# A Two-Helix Minibinder Against LexA

The starting design was a 63-residue minibinder, two helices joined by a loop, modelled against the SOS-response repressor LexA from Geopsychrobacteraceae.

Target: MTVFAQKLKKVREESALSQKAFAEKLGIGPVSMNRLEKGNQSPDVHVLVGLRTLFGVDLNWLLNDNAAPESAIKPSIPVYDASQLNLPEDQRQRSTVLDIPAVEGDYAYRVKDEAMLPQVRQGDFVVVQQHQPVLGDLLLCLTETGLVQVRRLSRVNNQMVLAADNPIYDQIVPAENRTVLGKILRVVRTFEV

Starting binder: SQREVDQRKLNHYNAMVSSLEKEIQEIKEDGGNEKAPYFKSLVRRKEFAKEMAEAVKKKLEKQ

This is the structural model for those sequences.
Amino acid sequence: MTVFAQKLKKVREESALSQKAFAEKLGIGPVSMNRLEKGNQSPDVHVLVGLRTLFGVDLNWLLNDNAAPESAIKPSIPVYDASQLNLPEDQRQRSTVLDIPAVEGDYAYRVKDEAMLPQVRQGDFVVVQQHQPVLGDLLLCLTETGLVQVRRLSRVNNQMVLAADNPIYDQIVPAENRTVLGKILRVVRTFEV
Amino acid sequence: SQREVDQRKLNHYNAMVSSLEKEIQEIKEDGGNEKAPYFKSLVRRKEFAKEMAEAVKKKLEKQ
């Protein structure tokens, strides 16, 4: 089995999909899928594009014949904007032009305000995990009007509240008045030099 | 009102549970890999949404 075929099988197995389901998403037949995973067929461009766009696969890693398959693959995670975060999960569409490398997160969101300065700046990506938060976590949440915010889970007068780190943003709300989407694991920042 | 806020939250979390359960069942029915990290993430996200929904439901019962 070629290195490519080993990596492809690993990508599929980590996606939880059967060969049939994986092939359907890629728009190829089950025979072609089996041949690709056995190393008996080379991928064409449509397969490679599909692996990149649908599964977030790093093609530089996938096509490197000199590197053995490594531990769990770290495909890019989806970036969702605010409109998508207001939709049920099965209706969300990822940005096809934005990828965030991830280790543990479920998705990323590009921050739109400065409420969490200095730690989180406008334009940063926050990596979100849908997991129960603990006191002190940064949370991604929705307001009643569907606005997406990053706030810190704190306790004030024995009540759990969401607060901004930036003192200019002085509104504190009971945590129960917001929909918590998950906790933030990581902040990813890029800039031009 | 607070009751309207809580009902919208409950609807949101119930929709998350329904969506995640649908994807979990589709993978199971296709004979997919239930030991995969992605499958485990679906289960974790469903458990999160269930816990959040239960908390909101209890609050609504007190109103």

The binder's first helix ran past target residues 176–181 and on toward E89 and D90. Its loop rested on the target's E13–A16, and its second helix faced target D106 and Q129–Q132. All structures were computed, as was every judgment of whether a change strengthened, weakened or preserved binding; nothing was measured.

## The helix faces and the loop

Step 1 made the mutations Y13->E, K22->D, N33->W and M52->V. Binder Y13 had touched target T179 and hydrogen-bonded to the backbone of V180, which M52 also met. N33 had bonded to the target backbone at E13 and A16, while K22 had no lasting partner. The prediction was a much worse binder. No reliable placement emerged, perhaps because anchors in both helix and loop were removed.

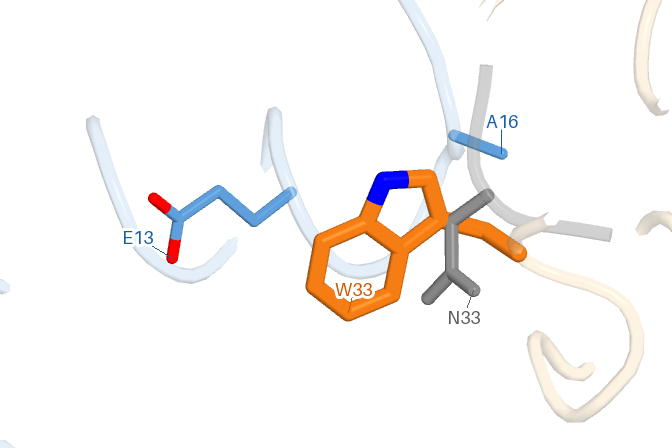
N33->W near target E13 and A16, with the old side chain gray, the new one orange and target residues blue. Dashes in these pictures mark polar contacts in a single prediction; the text follows the consensus of the predictions, so the two can differ.

Step 2 tried V5->I and F48->W. Binder V5 had touched target E144 and N177, and F48 had lain against target Q130–Q132, V180 and L181. The computed verdict was a gain, and both mutations entered the working design. Each kept its neighbors, and W48 added a hydrogen bond to target Q132, although binder M52 left V180. Tryptophan offers a broad ring and an NH donor, which probably suited this partly polar patch, but isoleucine may have shared the credit.

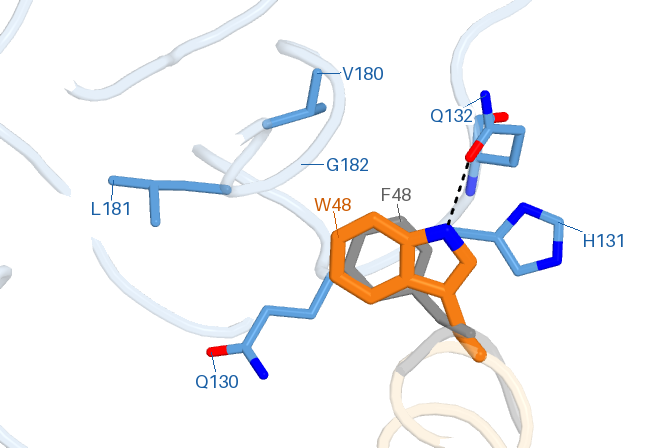
F48->W among target Q130–Q132 and V180–G182.

Step 3 combined K9->T, G31->R, G32->R and Y38->K. Binder K9 had bonded to the target's E176 backbone and lain along R178 and T179. The glycines had grazed the target around S18, and Y38 had rested on target S15. Placed in the working design, the set sharply impaired predicted binding. New hydrogen bonds joined T9 to target T179 and R32 to target A16, but binder D30 and N33 lost theirs to S18 and E13. The loop may have needed glycine's conformational freedom.

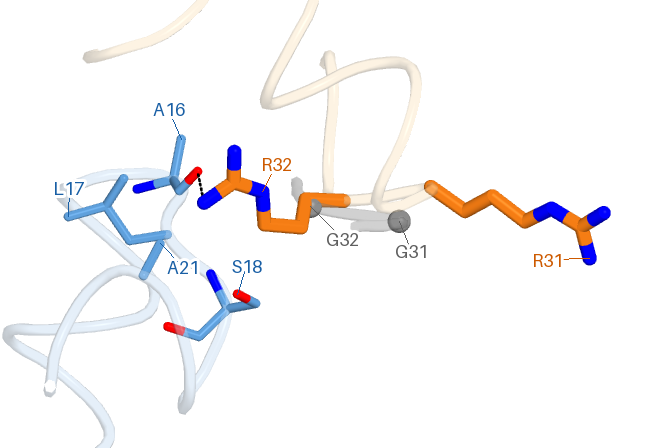
G31->R and G32->R near target A16, L17, S18 and A21.

## The central patch and its flanks

Step 4 introduced R8->N, S19->H, R44->D and W48->L. Binder R8 had brushed target E144, S19 had bonded to the target's D90 backbone, R44 had formed a salt bridge with target D106, and W48 had covered the central patch around target Q132. The combination appeared highly unfavorable to modelled binding, and no convincing complex formed. Aspartate would put like charges together at D106, and leucine lacks tryptophan's breadth and donor.

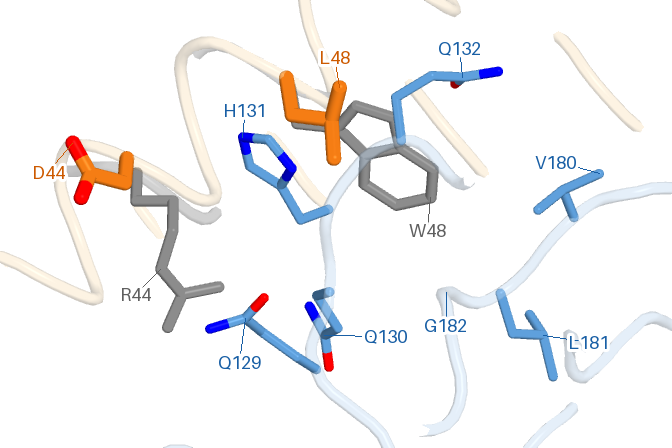
W48->L and R44->D, overlaid on the earlier pose, with target Q129–Q132 and V180–G182.

Step 5 made K9->L, S19->E, D30->R and W48->S. Binder K9, S19 and W48 had engaged target E176–T179, D90 and the central patch respectively, while D30 had met target S18 and A21. The result was probably a far weaker binder, with no dependable position on the target. Serine would leave the patch largely bare, and E19 might be repelled by target D90.

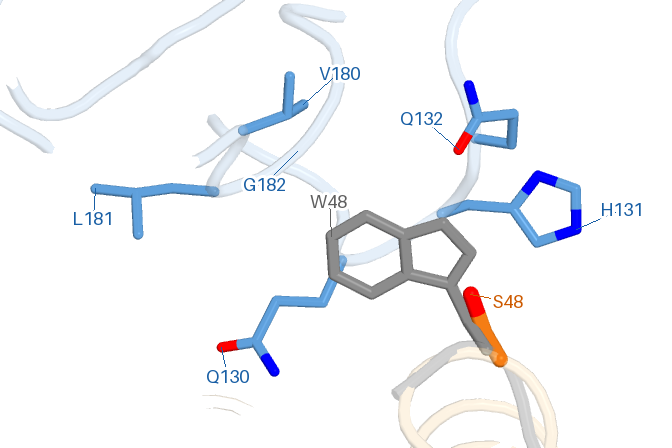
W48->S, overlaid on the earlier pose, with target Q130–Q132 and V180–G182.

## The helix ends and the turn

Step 6 paired E23->Q with K59->R. Binder E23 had lacked a steady partner, and K59 had formed a salt bridge with target E176. The calculation returned a loss. Q23 only skimmed target E89 and D90, and R59 touched E176 without the bridge. That missing charge pair may have mattered, though neither mutation was tested alone.

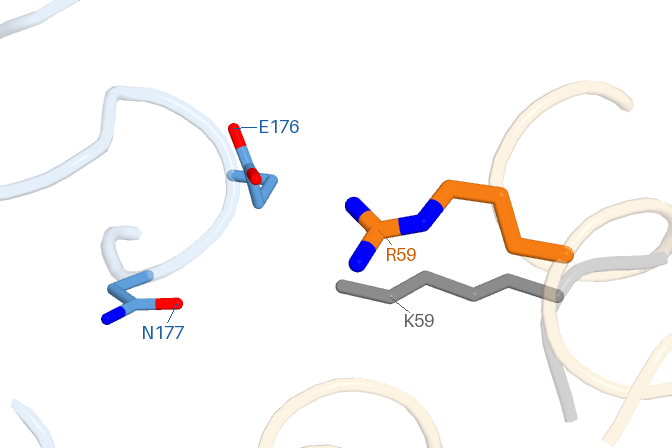
K59->R beside target E176 and N177.

Step 7 brought E4->Q, I5->L, G32->Q and K59->L. Binder E4 had been free of regular contact, I5 had met target E144 and N177, G32 had grazed target A16–S18, and K59 had paired with target E176. Together the mutations greatly reduced predicted binding. L5 lost N177, and L59 could form no salt bridge. Q32 pressed against the target, but binder D30 and N33 lost their hydrogen bonds, again suggesting that a side chain at position 32 disturbed the loop.

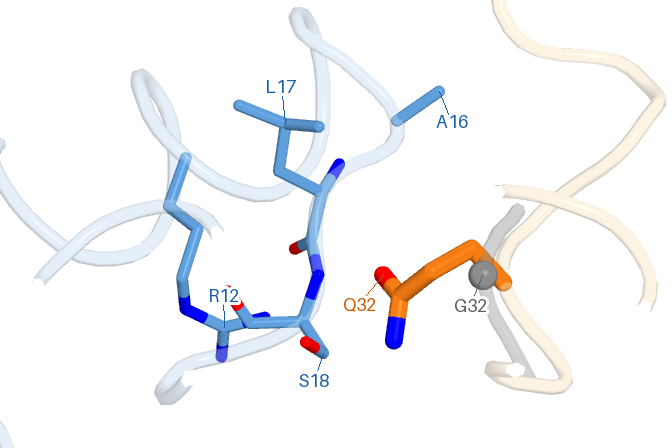
G32->Q near target R12, A16, L17 and S18.

## Polar anchors and the first helix

Step 8 tested K9->L, S19->A, N33->D and R45->K. Binder K9, S19 and N33 had bonded to the target backbone at E176, D90 and E13 respectively, and R45 had bridged target E89 and D106. This set seemed strongly detrimental in the model. K45 kept both salt bridges, but those backbone bonds vanished, along with binder W48's bond to Q132. The side chains of leucine, alanine and charged aspartate cannot donate hydrogen bonds, which may explain the decline.

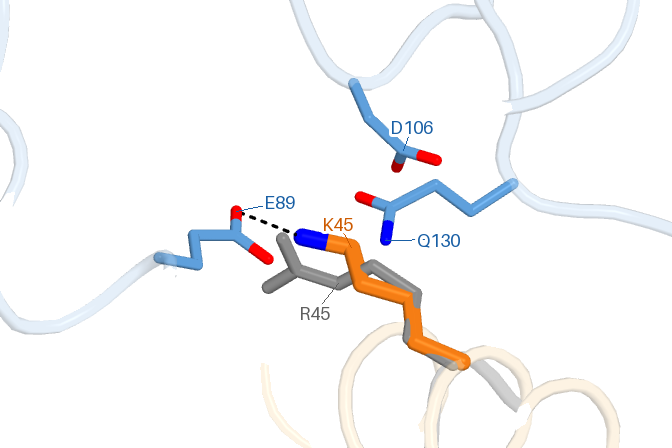
R45->K with target E89, D106 and Q130.

Step 9 made K9->A and H12->L. Both binder residues had touched target T179, with K9 also reaching E176 and R178, and H12 reaching L181. This was probably a neutral change, and it was not kept. A9 still met T179, L12 turned to target L87 and P88, and binder R8 and K59 gained bonds to the target backbone. The new contacts apparently offset those lost.

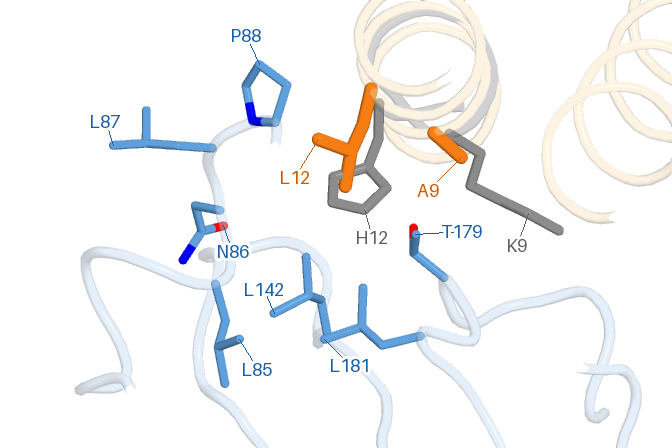
H12->L and K9->A with target L85–P88, L142, T179 and L181.

Step 10 combined I5->V, D6->E, A15->D and R44->Q. Binder I5 had met target E144 and N177, D6 had brushed target E176, A15 had rested on target P88, and R44 had paired with target D106. The predicted verdict was a large loss. Q44 made no lasting contact, V5 lost E144, D15 scarcely reached P88, and E6 sat close to the like-charged E176. Removing a positive charge and adding negative bulk probably suited this acidic surface poorly.

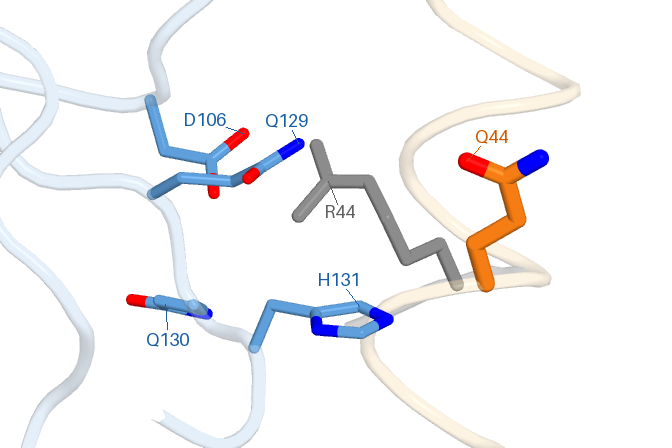
R44->Q near target D106 and Q129–H131.

Step 11 tried I5->L, H12->F, M16->F and N33->D. Binder I5 had touched target E144 and N177, H12 had met target T179 and L181, M16 had grazed target Q130, and N33 had held the target backbone. In the working design, these mutations severely weakened computed binding. F12 gained target N86 and L142, and F16 gained target P88 and E89, yet L5 and D33 nearly disengaged and binder W48 lost Q132. The added rings may have displaced established contacts.

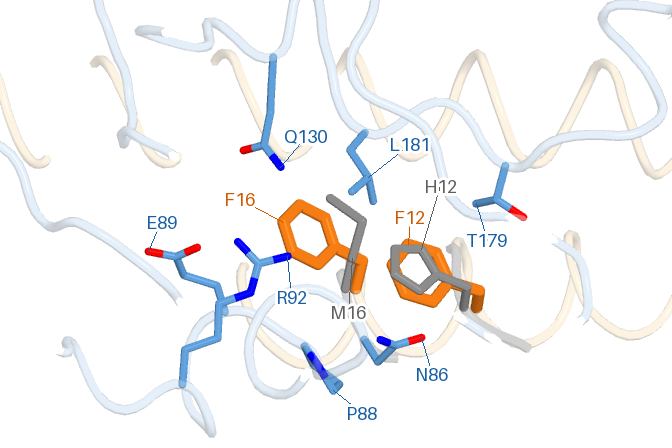
H12->F and M16->F with target N86, P88, E89, R92, Q130, T179 and L181.

Step 12 paired D30->Q with N33->D. Binder D30 had bonded to target S18 and touched A21, while N33 had bonded to target E13 and A16. The pair looked unfavorable to predicted binding. Q30 kept only A21, and D33 hardly reached A16. Every aspartate variant at position 33 lacked the E13 bond, consistent with a need for asparagine's amide donor.

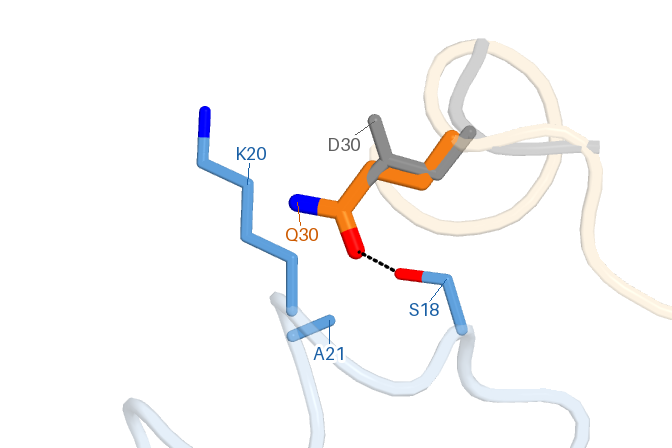
D30->Q near target S18, K20 and A21.

## Around target E89 and D90

Step 13 made S19->M and Y38->M. Binder S19 had bonded to the target's D90 backbone, and Y38 had rested on target S15. The likely result was a worse binder. M19 lay against E89 and D90 without the hydrogen bond, while M38 kept S15 and added a backbone bond to target E14. Other contacts both appeared and disappeared, so the cause was unclear, though the lost serine hydroxyl was a candidate.

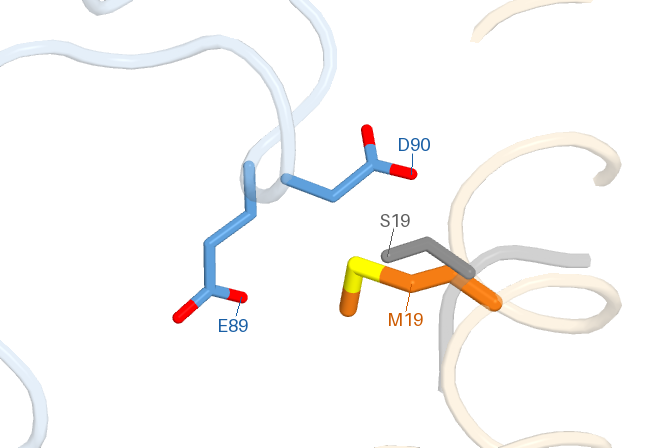
S19->M beside target E89 and D90.

Step 14 combined K9->A, H12->L, L20->W and K59->R. Binder K9 and H12 had flanked target T179, L20 had only brushed target E89, and K59 had paired with target E176. The computed verdict was a gain, and all four joined the working design. W20 hydrogen-bonded to E89 and lay against target Q130, while A9, L12 and R59 touched target T179, L87 and E176 respectively. The mutations at 9 and 12 had been neutral together, and R59 had belonged to a losing pair, so W20 was the likeliest contributor, though it was never isolated.

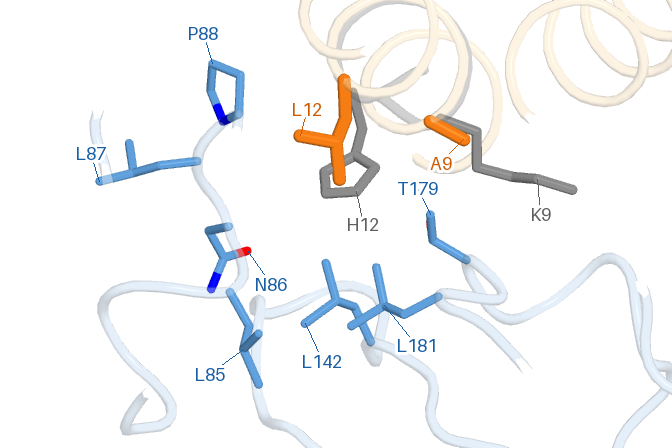
H12->L and K9->A with target L85–P88, L142, T179 and L181.

## The N terminus and the central patch

Step 15 introduced Q2->S, A9->Q, A36->D and W48->Q. Binder Q2 had bonded to the target's E176 backbone, A9 had touched target T179, A36 had nestled against target E14 and A16, and W48 had covered the central patch. The substitutions drastically impaired modelled binding, leaving no trustworthy arrangement. Glutamine retains a donor but lacks the ring, and D36 may have been repelled by E14.

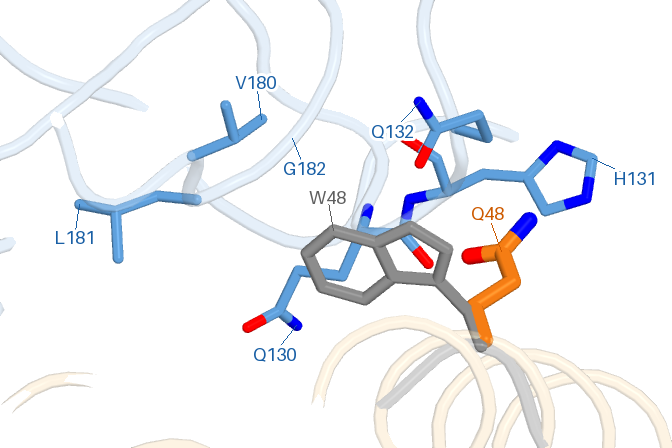
W48->Q, overlaid on the earlier pose, with target Q130–Q132 and V180–G182.

Step 16 tested Q2->E, S19->R, R45->K and W48->E. Binder Q2 and S19 had bonded to target E176 and D90, R45 had bridged target E89 and D106, and W48 had occupied the central patch. The set appeared very unfavorable to predicted binding, and its placement was unresolved. Since K45 had preserved its bridges in step 8, likelier causes included the crowding of position 19 and the charge placed against target V180 and L181.

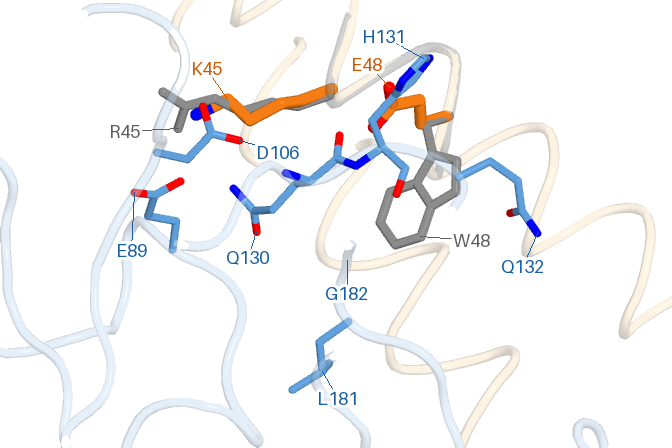
W48->E and R45->K, overlaid on the earlier pose, with target E89, D106, Q130–Q132, L181 and G182.

## What the target asks of a binder

The best design came from step 14 and carried V5->I, K9->A, H12->L, L20->W, F48->W and K59->R. It was predicted to bind far better than the start, through a confidently modelled interface.

Final binder: SQREIDQRALNLYNAMVSSWEKEIQEIKEDGGNEKAPYFKSLVRRKEWAKEMAEAVKKRLEKQ

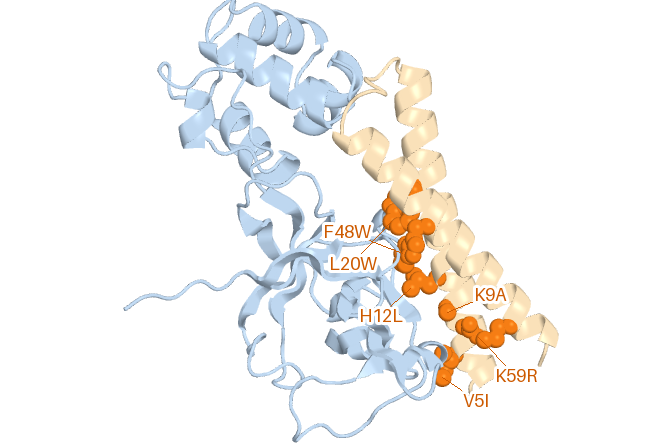
The whole final complex, with the target pale blue, the binder pale orange and the changed side chains as orange spheres.

The predictions favored a large aromatic at binder position 48, preferably tryptophan, across target Q130–Q132 and V180–G182. Every variant without a ring there lost its defined placement, although each carried other mutations too. They also favored positive side chains at binder 44 and 45 facing target D106 and E89, tryptophan at 20, and hydrogen-bond donors at Y13, S19 and N33. Isoleucine at 5 accompanied a gain, while positions 9 and 12 tolerated alanine and leucine.

The computed results argued against replacing the loop glycines, losing the loop's hydrogen bonds, or putting acidic residues near target E14, D90, D106 and E176. New contacts seldom helped predicted binding when established hydrogen bonds were lost along the way.